The starting design is a 75-residue minibinder that lays two helices against the bacterial addiction module toxin RelE.

Target sequence: MGAFKVKSFDRFAQKHGISDADLLKAAKRVIAGNFDADLGGGVYKQRLARVGQGKSSGFRTLVAHRTSEHVFFVFGFSKSERDNVTLKELEALKVQAKILGALSTNQMVRAIQCGALIEVEHGGYQDQKQERNR

Starting design: QASASSSDDEDDEEDDARFLEFLENLLEEVGELYDAMASSMDDDEPSSEMKEAIEEFFRIAKKMYAKVKKKKKKQ

Folding the sequences together gives this model.
């Protein structure tokens, strides 16, 4: 499973001290069917657990995924700032999710190389070791 | 003329500013994805369906952006 951030979400995560470990945990839960809401179009709402301040967070994220192989963090918000994503925001995010879900492996690699997507690091996990025990 | 709704327009103005920022970020992100796909000439070119989806996205985003601008120009 690979997890990725769009640039605006990466800025949100940095601003609020949300670590890649927090994001990976949230991604694994979404893949396992554990999420707050299925918003349609391959977009899911999920709570973020935050390790940096020691509290489970008041943050929510919208995650796009179509397969268990790739998860994209496309939007984040603080419950202290708003109750939910707006319908207009969700409509736009669903189109972004459709684009993300249709990327080929090579297109994703290029998006990462140019900084359009940022990979969520697996805490010492390496790409050449993605393979199961061979 | 909609003075009660216009009073909510002041609150909507903050929501509109947040929405404009969201749209600007999203437009940038989708544009960069498109550029990355277009620059991958050696193995993958975006399908016509993908190109249409991206163009539709830009049309929707421009429409939403113009709608917010109209509210700020409201007489």
């Amino acid at each position: 499973m690979g997890a990725f951030k769009v640039k605006s979400f990466d800025r949100f995560a940095q601003k609020h001290g949300i670590s890649d470990a927090d994001l990976l945990k949230a991604a694994k839960r979404v893949i396992a069917g554990n999420f707050d809401a299925d918003l349609g179009g391959g977009v899911y709402k999920q709570r973020l657990a935050r390790v940096g301040q020691g509290k489970s967070s008041g943050f929510r994220t919208l995650v796009a995924h179509r397969t268990s192989e790739h998860v994209f963090f496309v939007f984040g918000f603080s419950k202290s700032e708003r109750d939910n994503v707006t319908l207009k925001e969700l409509e736009a995010l669903k189109v972004q999710a459709k684009i993300l879900g249709a990327l080929s492996t090579n297109q994703m690699v290029r998006a990462i190389q140019c900084g359009a997507l940022i990979e969520v690091e697996h805490g010492g996990y390496q790409d050449q070791k993605q393979e199961r025990n061979r | 003329q909609a003075s009660a709704s216009s009073s909510d327009d002041e609150d909507d103005e903050e929501d509109d500013a947040r929405f404009l920022e969201f749209l600007e970020n999203l437009l940038e992100e989708v544009g960069e994805l498109y550029d990355a796909m277009a620059s991958s000439m050696d193995d993958d070119e975006p399908s016509s369906e993908m190109k249409e989806a991206i163009e539709e996205f830009f049309r929707i985003a421009k429409k939403m952006y113009a709608k917010v601008k109209k509210k700020k120009k409201k007489q």

The binder's first helix sets F19, F22, L26 and L33 along the target's helical stretch from K88 to L100, while E29 and E32 reach target S8 and K7. Its second helix adds M50, I54, F57 and M64. All structures and binding effects here are computed, not measured, and may be mistaken. Replacements always refer to the binder, and each mutant is compared with the current lead, initially the starting design.

## F22K+E29N

Q: How does F22K+E29N affect the predicted favourability of binding?

A: It falls sharply, with no reliable pose. Binder F22 nestled among target F75, E89, A92 and L93, and binder E29 hydrogen-bonded to target S8 and Q96. Lysine brings charge to a largely nonpolar patch, and asparagine has a shorter reach; either could be responsible.

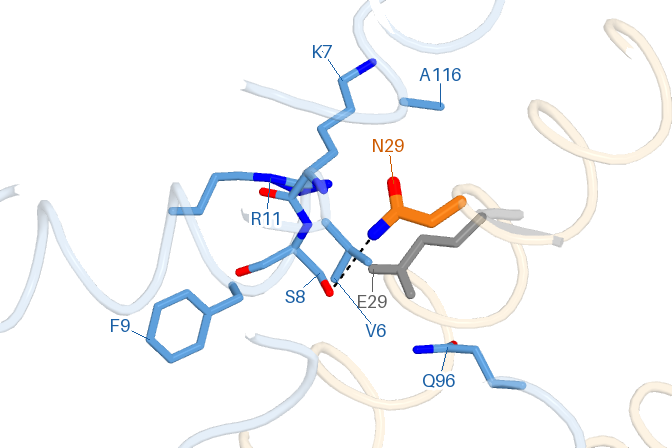
E29N near target V6, S8 and Q96, with the old side chain gray, the new one orange and target residues blue. Throughout, dashed lines are the polar contacts of just the one model drawn; only those that persist from model to model count as bonds in the text.

## M37F

Q: Before ordering M37F, should I expect better or worse binding than the current lead's?

A: Neither; the prediction is about the same. Phenylalanine meets target L103 and Q107 just as methionine did, while binder L33 and A36 lose contact with target L100 and A111. The ring seems to add little.

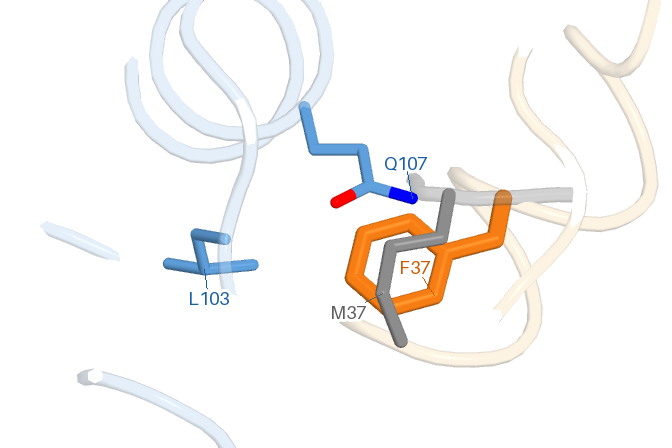
M37F beside target L103 and Q107.

## E14K+E32D+A36I

Q: True or false: E14K+E32D+A36I strengthens predicted binding.

A: True, and this mutant becomes the current lead. Binder I36 keeps alanine's contacts with target R110 and A111 and adds Q107. Binder D32 retains the salt bridge to target K7 and touches A116, and binder E28 now pairs with K7 too. Position 14 has no lasting contact either way. Fuller packing by isoleucine is plausible, but no replacement is tested alone.

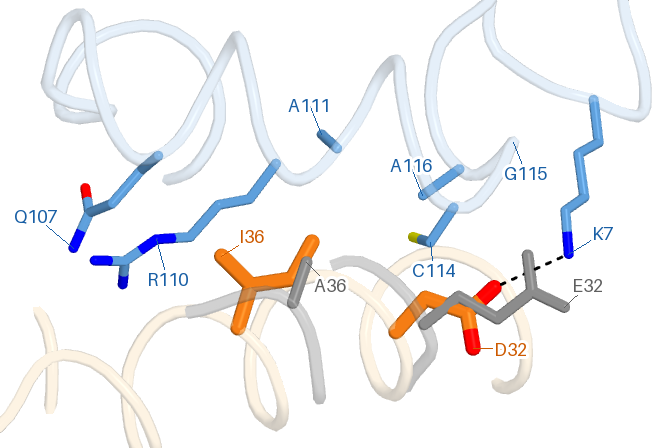
A36I and E32D with target K7, Q107, R110, A111 and A116.

## F22L

Q: If the current lead acquired F22L, which way would modelled binding move?

A: Probably nowhere. Leucine gives up target A92 but still meets F75, E89 and L93, suggesting that this patch does not require an aromatic ring.

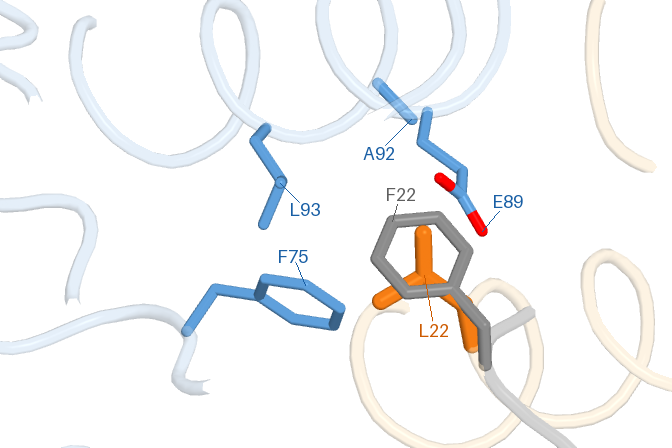
F22L among target F75, E89, A92 and L93.

## R18Q+F22L+E56K

Q: What does R18Q+F22L+E56K do to the computed favourability of binding?

A: It leaves it essentially unaffected. Binder Q18 rests against target R82, removing a pairing of positive charges, and L22 sits as in the previous mutant. Binder K56 only grazes target E91, where glutamate had no stable partner. Any relief of repulsion brings no net gain.

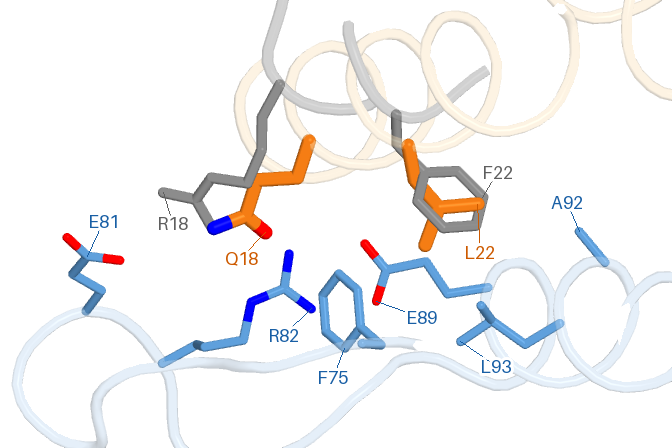
F22L and R18Q with target F75, E81, R82, E89 and L93.

## F22N+V30S+M37R

Q: Is F22N+V30S+M37R expected to bind better or worse than the current lead?

A: Far worse, and the model cannot place it convincingly. Binder F22 covered the patch around target F75 and L93, V30 met target Q96 and I99, and M37 brushed target L103. All turn polar or charged, probably sacrificing hydrophobic burial, though their shares cannot be separated.

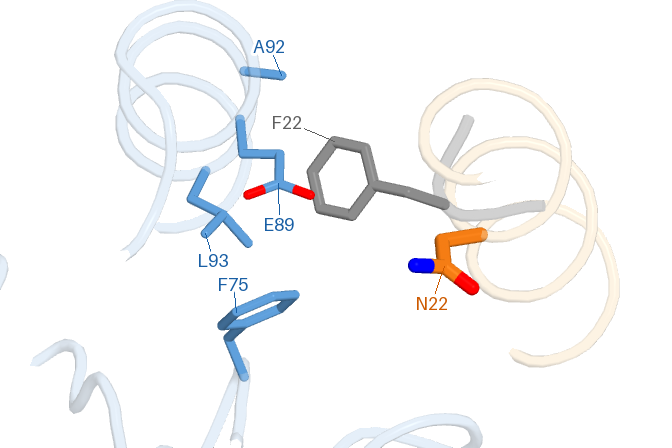
F22N overlaid on the current lead's pose, near target F75, E89, A92 and L93.

## F19L+L26V

Q: True or false: F19L+L26V tightens modelled binding.

A: False; it is essentially unchanged. Binder residue 19 lets go of target K88 and E89, and the shorter V26 loses target A92 and only skims Q96. New contacts from binder E56 to target V95, and from binder I60 to target E91 and A92, may compensate.

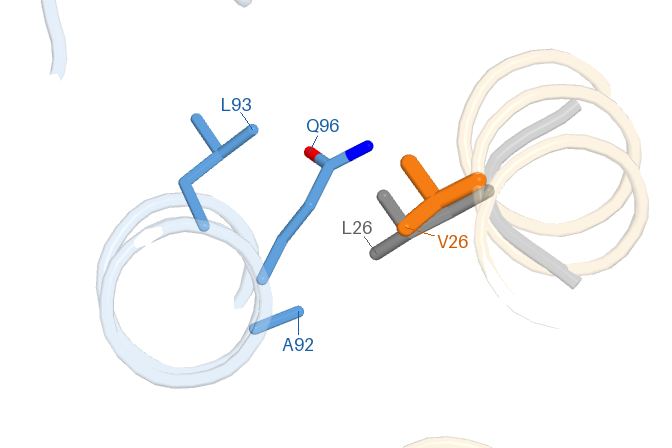
L26V beside target A92, L93 and Q96.

## E56K

Q: Suppose the current lead gains E56K alone: where does predicted binding go?

A: It stays flat. Neither glutamate nor lysine holds a lasting target contact here, which probably explains why the charge reversal is tolerated.

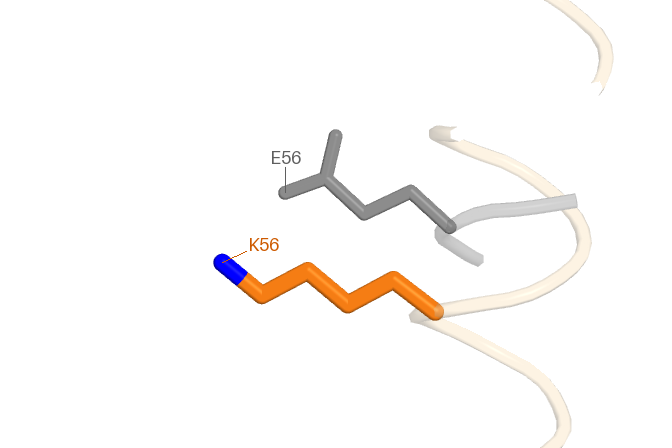
E56K, with no target residue near enough to draw.

## L33P+M37H+D44N

Q: How does predicted binding respond to L33P+M37H+D44N?

A: It drops steeply, leaving no trustworthy pose. Binder L33 lay against target I99, L100 and L103, M37 made only light contact, and loop residue D44 hydrogen-bonded to target S104 and Q107. Proline is a natural suspect because it disrupts helices, but the other replacements may contribute.

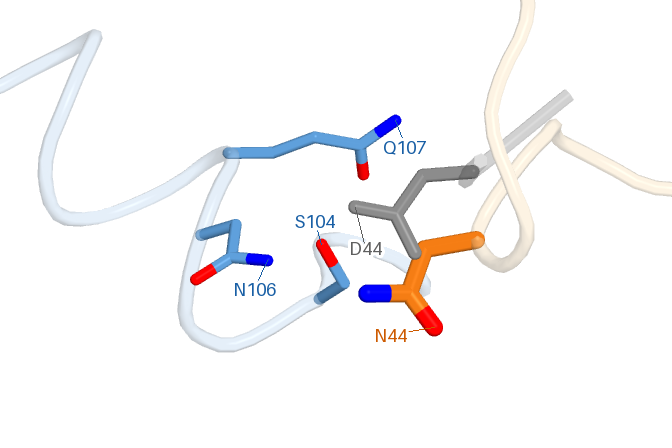
D44N overlaid on the current lead's pose, near target S104, N106 and Q107.

## L33K

Q: If I order L33K, should I expect a stronger or weaker binder?

A: Much weaker, the prediction says, and no dependable pose emerges. This single replacement isolates binder position 33. Lysine suits a helix, so the likely cost is burying a charge against the target's nonpolar I99, L100 and L103.

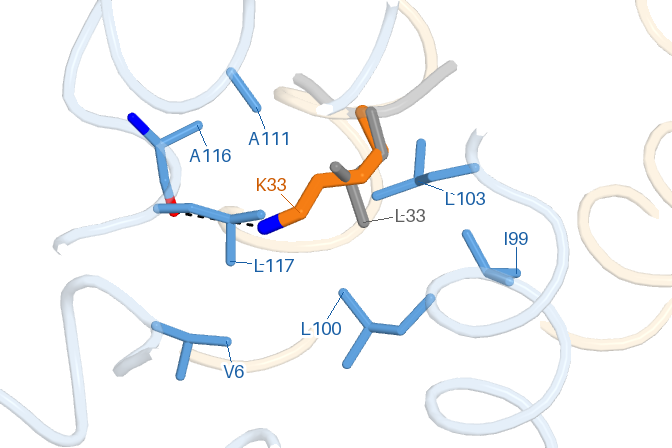
L33K facing target I99, L100 and L103.

## V30L+M37F

Q: True or false: V30L+M37F raises predicted affinity.

A: False; it falls. Binder L30 keeps target Q96 but loses I99. Binder F37 presses more fully against target L103 and Q107, while binder D44 loses its hydrogen bonds. M37F was neutral in the starting design, which casts suspicion on V30L or on crowding from the pair.

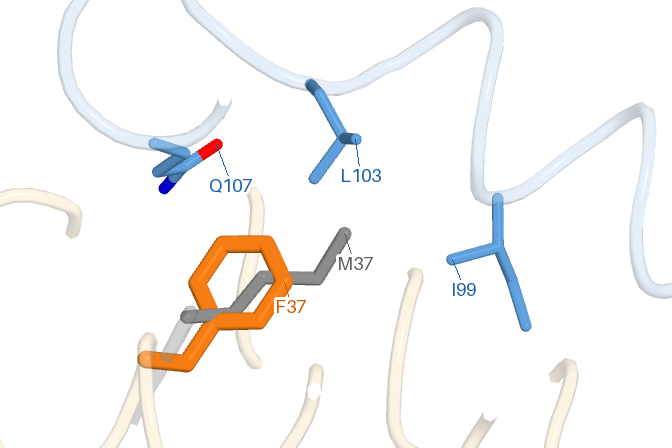
M37F with target I99, L103 and Q107.

## L33A+F57Y

Q: Were the current lead to take on L33A+F57Y, which way would computed binding shift?

A: Downward, most likely. Binder A33 scarcely reaches target I99 and loses L100 and L103. Binder Y57 only brushes target V95, where phenylalanine sat firmly, and binder D44 again loses its hydrogen bonds. Lost hydrophobic bulk at 33 fits the earlier results, though tyrosine may share the cost.

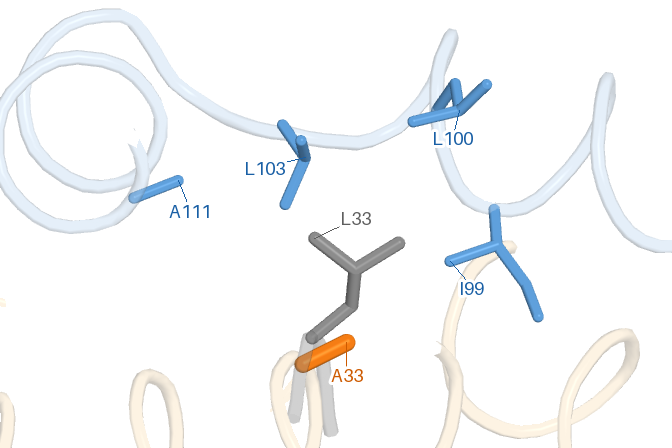
L33A opposite target I99, L100, L103 and A111.

## F57I

Q: What is the effect of F57I on the modelled favourability of binding?

A: Next to none. Isoleucine leans on target V95 as phenylalanine did, so a branched hydrophobic side chain appears sufficient.

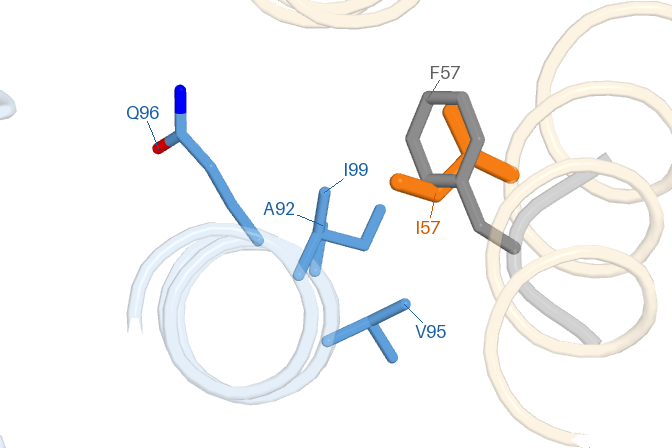
F57I near target A92, V95, Q96 and I99.

## I60M

Q: Is I60M predicted to bind better or worse than the current lead?

A: Better, and it takes over as the current lead. Binder I60 had no persistent contact, whereas the longer, flexible methionine reaches target E91, A92 and V95. Binder A53 and E56 also gain contacts with target I99 and V95, suggesting that the second helix seats more snugly.

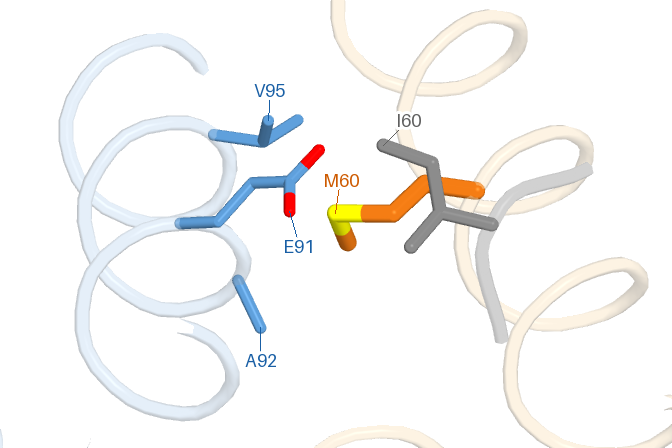
I60M alongside target E91, A92 and V95.

## F19L+E56K

Q: True or false: F19L+E56K improves computed binding.

A: False; it weakens. Binder L19 loses target K88 and only grazes E89. In the current lead, binder E56 touches target V95 and forms a salt bridge with K98; lysine does neither. That could explain why a previously harmless charge reversal now accompanies a loss, although F19L is not excluded.

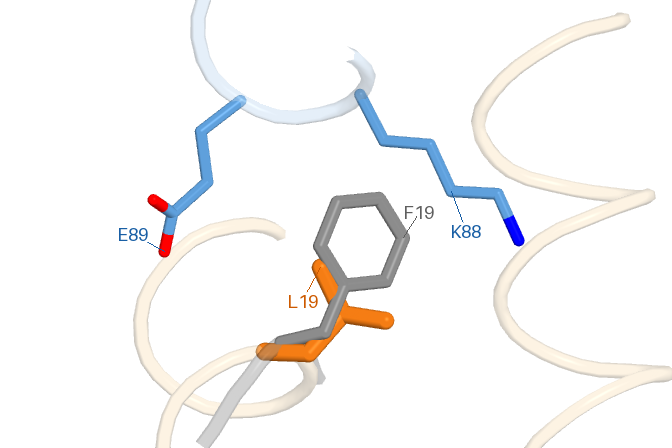
F19L beside target K88 and E89.

## F19L+F22L

Q: If F19L+F22L entered the current lead, in which direction would predicted binding move?

A: Upward, and this mutant becomes the current lead. Binder L19 holds target K88 and E89, L22 keeps target F75, E89 and L93, and binder R18 gains a hydrogen bond to the backbone of target E81. Smaller side chains may let this end of the helix settle, but neither leucine can be credited alone.

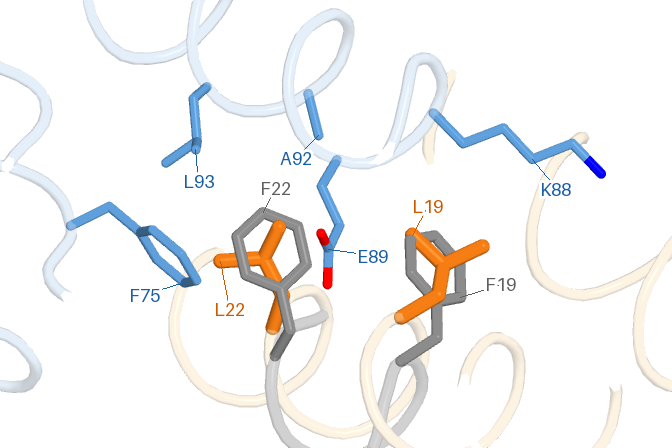
F22L and F19L with target F75, K88, E89, A92 and L93.

## R18Q

Q: How does R18Q alone change the predicted favourability of binding?

A: It falls a long way. Glutamine hydrogen-bonds to target R82 and removes the like-charge pairing, but loses arginine's bond to the backbone of target E81. That bond was absent when R18Q was tolerated earlier, so its loss plausibly matters, though the contacts hardly explain so large a drop.

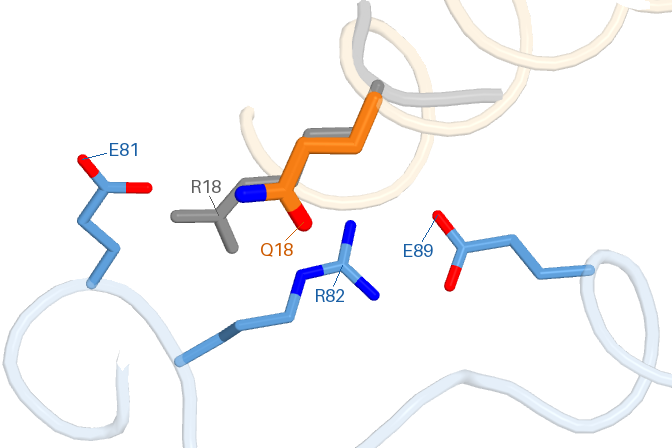
R18Q near target E81, R82 and E89.

## The resulting design

The best design overall carries E14K+F19L+F22L+E32D+A36I+I60M. It has a confidently modelled interface and is predicted to bind far better than the starting design.

Final sequence: QASASSSDDEDDEKDDARLLELLENLLEEVGDLYDIMASSMDDDEPSSEMKEAIEEFFRMAKKMYAKVKKKKKKQ

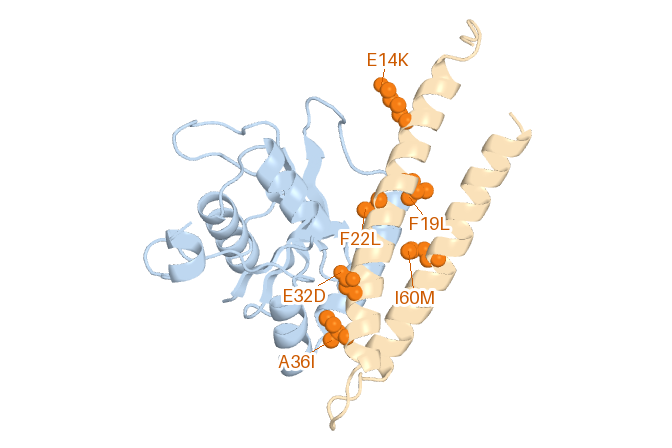
The final complex, with the target pale blue, the binder pale orange and side chains that differ from the start as orange spheres.

## What RelE wants from a binder

The predictions favor a hydrophobic face along the target's helix. Binder position 33 wants a substantial nonpolar side chain, such as leucine, against target I99 and L103. Position 22 accepts leucine or phenylalanine near target F75 and L93, and methionine at 60 reaches target E91, A92 and V95. Position 57 accepts phenylalanine or isoleucine. Leucines at 19 and 22, and isoleucine at 36, are favored in the combinations tried.

Around that core, the predictions favor binder R18 reaching the backbone of target E81, despite nearby R82. The best design also keeps acidic side chains at 28 and 32 for target K7, at 29 for target S8 and Q96, and at 56 for target K98, though their individual worth is less certain.

Above all, avoid lysine at binder position 33. Proline or alanine there, polar residues at 22, and serine or leucine at 30 also look unfavorable, but each was tried only alongside other replacements. Neutral results deserve rechecking as the interface changes, since a position that once seemed free can acquire a partner.